User: What surface of the target does this small binder cover? The target is an OTU domain-containing protein from Paramecium: MIDVKGDGNCLFRCVALALQGTQNTHHDFRLMCANIIQENQTLFKDKIHQGMLKQYDPQKDVFQQYVQQVQNGQIMGGLIELQALSLGLNVEFNVEGIGNKLLDIGLSHNPKKQIELCRIKNDKYKDGHYMFKKIHKIKKKK
The binder starts as: MTKEEEFIQKMQAIGMSKEQAERMWAFMQRNGIMFIPDDDPEQLVKNLLLKLSVEDPDEEEVKEFMAALRRMLAALQ

In silico complex, binder last:
């Protein structure tokens, strides 16, 4: 299991590490994630609500504020972002949490790869922290 | 304008030939690769490179498209 920098970008650092072998491109994955959510409002709008915003401006649309706050780094990233990345990258996520429960996260109908993550929550990471386990190819039966 | 027409137009605008853009679109459809438009050409190319990084790196079409996108990204930076 490989730890990543704990700076609020850990989910995107894990994805960058899994797909490109480096954490350095994490911001590009964050921007792509925000764009995927924006371009797929029908799928995501009902999952997003005011309480998920870091800052709420009542003069602006809640969905648009969420997308902007993902894009600008105010929102660390979680289930919605994993679902968006699964859809846009054609991958499946497997997330091991506290208590070793495995969660399969994906909106892709035919994912090419599975990215295995571990999420921890403790005194150091009160809001959660993602770490990269491994990536492997998903083979289709003939 | 269809999504295919938009894709081809945007790729031609950053230097890809129409023929190569058409082949890339067909490859994306065969492989379930979603086109996500972006008005920033640098970001558009970066997003495509990120999506292709999921595909088999040994496939000749993947190598071709990655190489073309990297050249276009270098010219944009």
């Amino acid at each position: 299991m490989i730890d990543v920098k704990g700076d609020g970008n850990c989910l995107f650092r894990c994805v960058a590490l899994a797909l490109q072998g480096t954490q350095n491109t994490h911001h590009d994955f964050r921007l792509m994630c925000a764009n995927i959510i924006q371009e797929n409002q029908t799928l995501f709008k009902d999952k997003i609500h005011q309480g998920m915003l870091k800052q709420y401006d009542p003069q602006k649309d809640v969905f648009q504020q969420y997308v902007q706050q993902v894009q600008n780094g105010q929102i660390m990233g979680g289930l919605i972002e994993l679902q968006a990345l699964s859809l846009g990258l054609n991958v499946e996520f497997n997330v091991e949490g506290i208590g070793n429960k495995l969660l399969d996260i994906g909106l892709s109908h035919n994912p090419k790869k599975q990215i295995e993550l571990c999420r921890i929550k403790n005194d150091k990471y009160k809001d959660g922290h993602y770490m990269f386990k491994k990536i492997h190819k998903i083979k289709k039966k003939k | 304008m269809t999504k295919e027409e938009e894709f081809i137009q945007k790729m031609q605008a950053i230097g890809m030939s129409k023929e190569q853009a058409e082949r890339m679109w067909a490859f994306m459809q065969r492989n379930g690769i979603m086109f996500i438009p972006d008005d920033d050409p640098e970001q558009l190319v970066k997003n495509l490179l990120l999506k292709l990084s999921v595909e088999d790196p040994d496939e000749e079409e993947v190598k071709e498209f990655m190489a073309a996108l990297r050249r276009m990204l270098a010219a944009l930076q």

Reply: The surface of interest spans helical target residues, including L19, D28, M32, N35 and L89, and adjoining loops and strands around N90 and K112. The starting binder has no reliable placement. All structures and binding outcomes here come from prediction, not measurement. Each trial mutates the parent sequence, the best binder so far.

User: What does S53->L do in the binder's third helix?

Reply: With the parent unplaced, S53 has no known partners. Predicted binding is weaker, and the leucine variant is also unplaced, so no contact explains it.

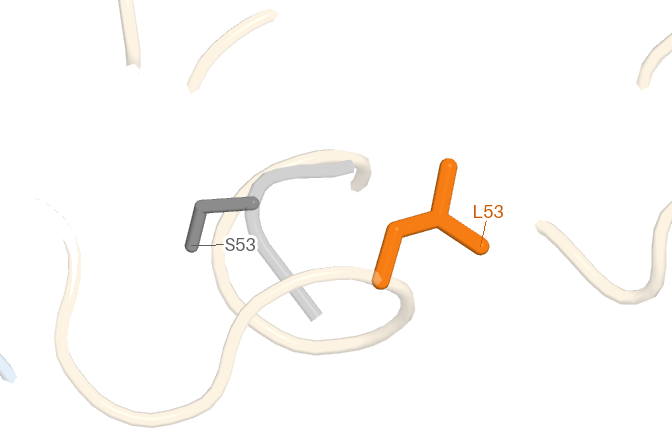
S53->L in overlay, with no target residue near enough to draw; close-ups show old side chains gray, new ones orange and target residues blue. Each close-up shows one of several predicted models, with close polar atoms joined by dashes; the text counts only contacts that most of the models share.

User: And I36->T + K46->A?

Reply: I36 is in a loop and K46 in the third helix, neither with established contacts. The pair is computed to be unfavorable. It gives up a hydrophobic side chain and a charge, and the pose stays uncertain.

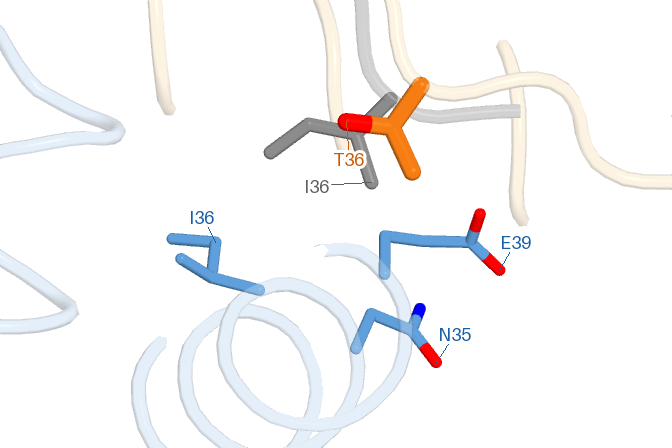
I36->T with target N35, I36 and E39.

User: What about two aromatics, N31->W + P37->Y?

Reply: Neither N31, in the second helix, nor P37, in the loop after it, has a defined partner. Computed binding goes down, and the added rings bring no dependable placement.

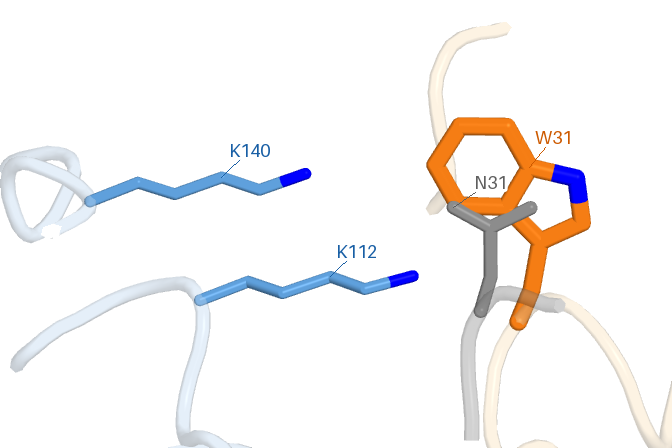
N31->W with target K112 and K140.

User: How does I36->H + S53->M fare?

Reply: These loop and helix positions still have no assignable contacts. The variant comes out behind in the prediction, again without a pose to explain why.

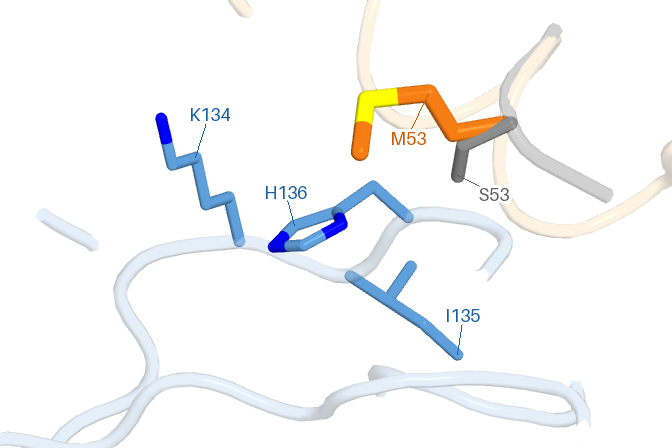
S53->M in overlay, with target K134, I135 and H136.

User: And K46->R + E55->M?

Reply: K46 and E55, in the loop after the third helix, have no known partners. This is a predicted loss. One charge is kept and another removed, but the unsettled pose leaves the cause open.

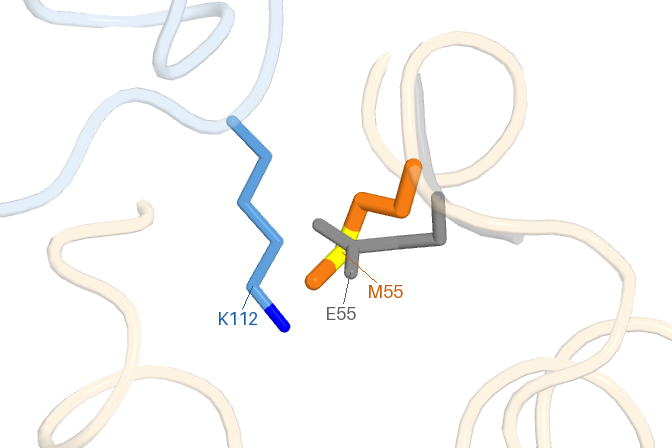
E55->M with target K112.

User: What does N47->R do alone?

Reply: N47 lies in the third helix, its contacts unknown. Predicted binding is weaker with the long, positive arginine, and the binder remains unplaced.

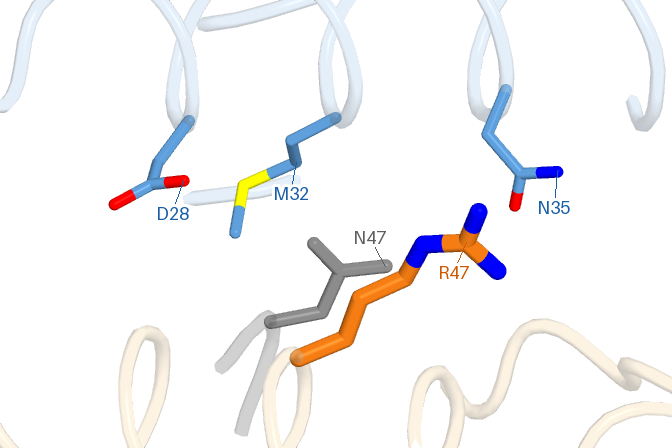
N47->R with target D28, M32 and N35.

User: How about N47->V + V54->E?

Reply: Both are third-helix residues without defined contacts. The pair is computed to be unfavorable, and no trustworthy pose shows which mutation matters.

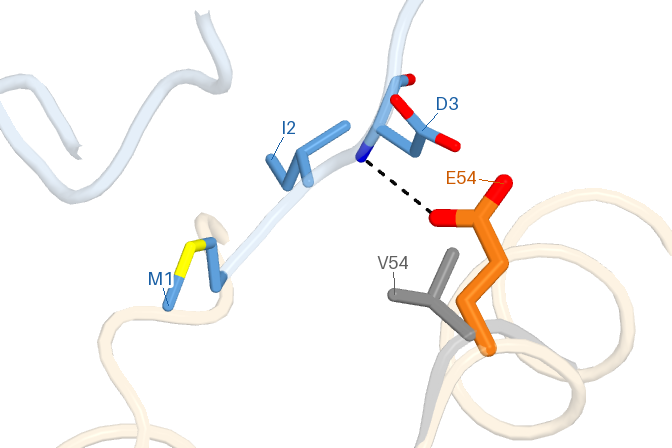
V54->E in overlay, with target M1, I2 and D3.

User: And N31->K?

Reply: N31 has no established partner in the starting binder. Computed binding goes up, and this becomes the parent sequence. The binder now has a credible pose, with the K31 backbone hydrogen-bonding to target N110 and K112. Lysine earns the credit, perhaps by helping the end of its helix settle, though backbone bonds don't explain the side-chain preference.

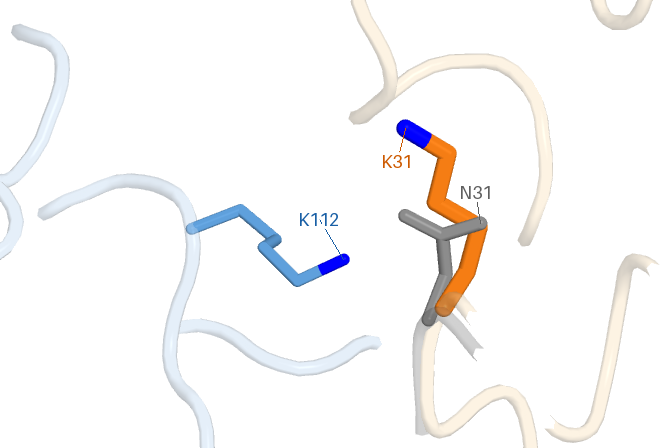
N31->K with target K112.

User: What happens with K51->D + S53->R?

Reply: In the third helix, K51 rests against target M32, while S53 grazes target Q20 and K113. The result is a large predicted loss, and the pose becomes unreliable. Aspartate may sit badly beside nonpolar methionine, or arginine may crowd its neighbors.

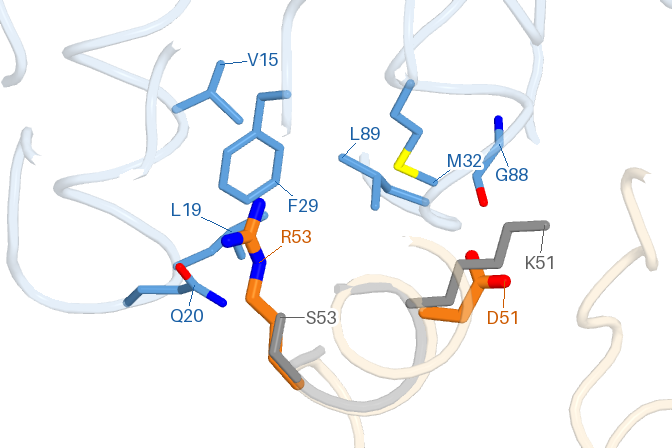
K51->D + S53->R in overlay, with target residues including L19, Q20, M32 and L89.

User: And I33->Q + V54->Y?

Reply: Loop residue I33 just reaches target N90, and V54 nestles against target L19, V91 and K113. Predicted binding is much weaker, with no dependable placement left. Tyrosine may be too large for valine's niche, though glutamine could also contribute.

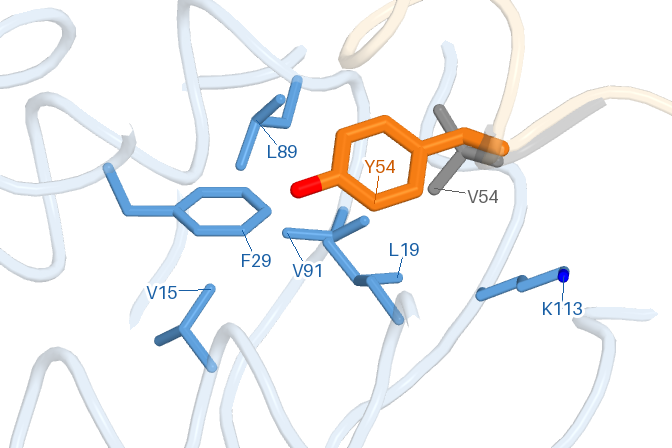
V54->Y in overlay, with target residues including L19, V91 and K113.

User: What about K46->L + L50->I?

Reply: K46 brushes target D28, and L50, a helical turn along, lies against target D28, F29 and M32. The variant comes out far behind in the prediction and loses its placement. Isoleucine branches nearer the backbone and may fit poorly, or removing the positive charge near D28 may be costly.

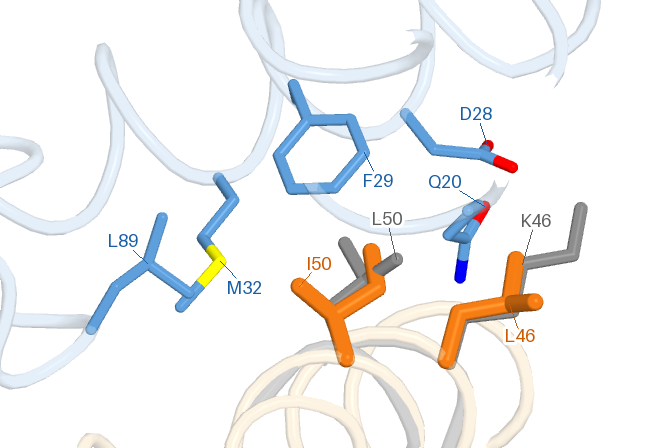
K46->L + L50->I in overlay, with target residues including D28, F29 and M32.

User: How does S53->Y do alone?

Reply: S53 makes only glancing contact with target Q20 and K113. Computed binding goes down sharply, and the pose is no longer reliable. A light contact need not mean spare room: this spot probably suits a small polar group better than a ring.

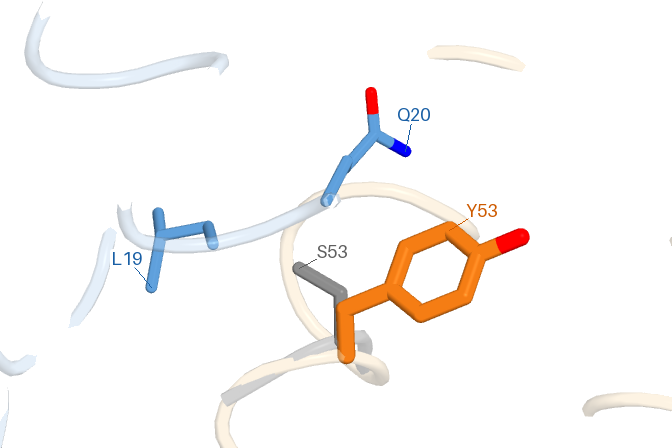
S53->Y with target L19 and Q20.

User: And K51->A + E60->P?

Reply: K51 leans on target M32, while E60, in the fourth helix, has no lasting target contact. This is a predicted gain, and both mutations enter the parent sequence. A51 lightly touches target M32, G88 and L89, and P60 stays off the interface.

Binder K3 gains a salt bridge to target E39, and binder D38 a hydrogen bond to target N35, which loses its bond to the binder's P37 backbone. Binder I36 trades packing on target E39 for M32. Alanine may let the surfaces settle together, but proline's share is unknown.

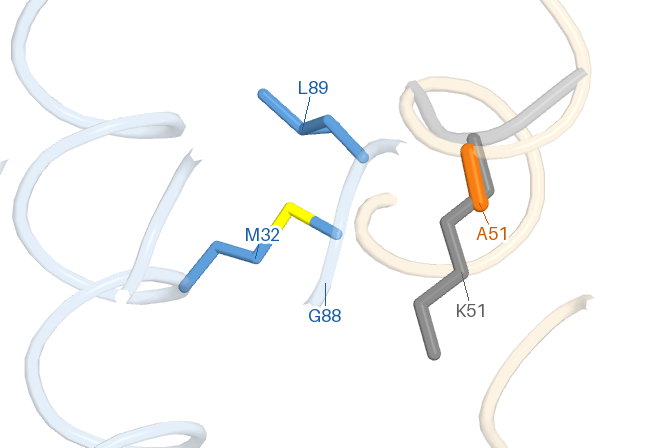
K51->A with target M32, G88 and L89.

User: What does Q43->H + S53->A do?

Reply: Q43, in the third helix, rests on target L31, and S53 skims target Q20 and K113. The pair is computed to be unfavorable. H43 keeps the L31 contact, while A53 grazes only K113. Serine's hydroxyl or glutamine's flexibility may matter, but such small contact changes settle little.

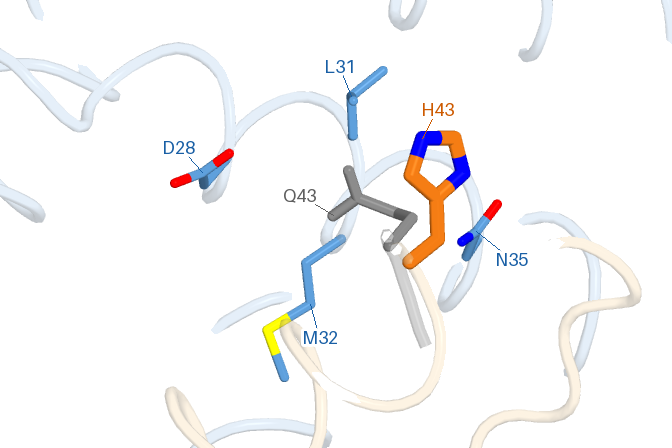
Q43->H with target D28, L31, M32 and N35.

User: And K31->R + Q43->M?

Reply: The K31 backbone bonds to target N110 and K112, and Q43 lies on target L31. Predicted binding is far weaker. M43 still meets L31, but R31 loses the hydrogen bonds and only brushes target N90, N110 and K112. Binder E55 also stops packing on target K112. Arginine's broader tip may disturb this edge, so charge alone seems insufficient, though methionine could share the blame.

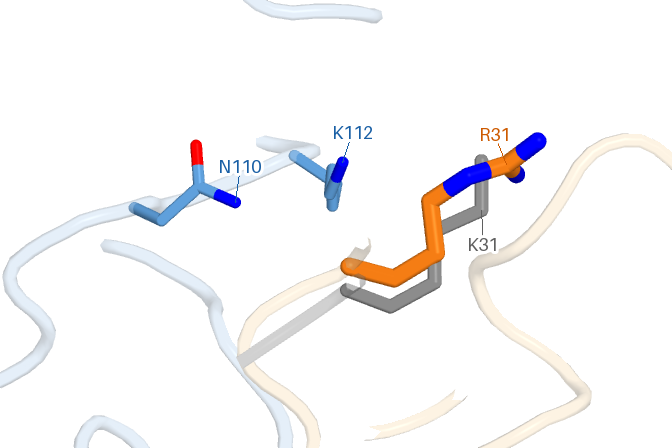
K31->R with target N110 and K112.

User: What about D38->S + L48->A?

Reply: Loop residue D38 hydrogen-bonds to target N35, while L48, in the third helix, has no persistent target contact. The variant comes out far ahead in the prediction and becomes the parent sequence. S38 only grazes N35, and A48 has no steady partner.

Instead, binder N47 now hydrogen-bonds to target N35, binder Q43 bonds to the backbone of target D28, and binder I36 packs against target G88. Binder V54 loses a contact with target K112. The smaller side chains may let the loop and helix reseat, though neither mutation is tested alone.

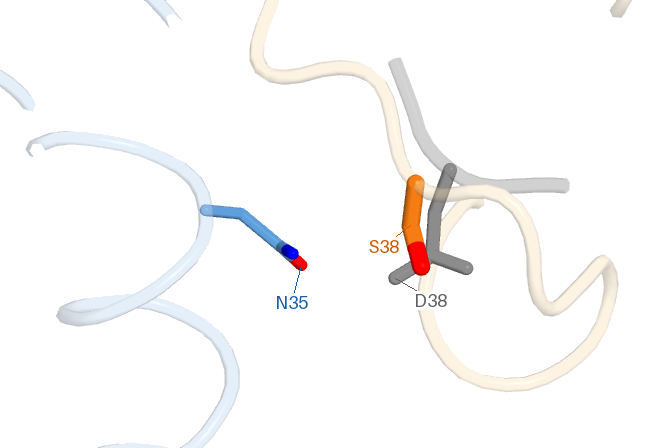
D38->S with target N35.

User: Which design is best overall?

Reply: The one carrying N31->K + D38->S + L48->A + K51->A + E60->P, with a confident modelled interface and much stronger predicted binding than the start: MTKEEEFIQKMQAIGMSKEQAERMWAFMQRKGIMFIPSDDPEQLVKNALLALSVEDPDEPEVKEFMAALRRMLAALQ

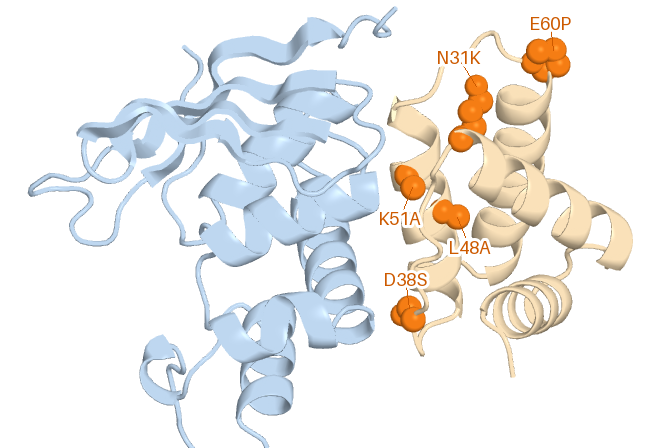
The final complex, with the target pale blue, the binder pale orange and mutated side chains as orange spheres.

User: So what does this target want from a binder?

Reply: The predictions favor a hydrophobic center bordered by polar contacts. Binder L50 covers target D28, F29 and M32, and binder V54 meets target L19. From the binder's loop, I36 packs against target M32, N35, I36 and G88, M34 against target L87, and P37 against target E39.

Around these, binder K3, K46 and E55 form salt bridges with target E39, D28 and K112, respectively. The amides of binder Q43 and N47 suit hydrogen bonding to the target's D28 backbone and N35. The backbone of binder K31 bonds to target N110 and K112, and that of binder G32 to target N90.

The predictions also favor lysine at binder position 31, serine at 53, and small residues at 38, 48 and 51, although those three change only in pairs. They argue most directly against leucine or tyrosine at 53 and arginine at 47. With less certainty, because these mutations have partners, they discourage arginine at 31, isoleucine at 50, aspartate at 51, and tyrosine or glutamate at 54.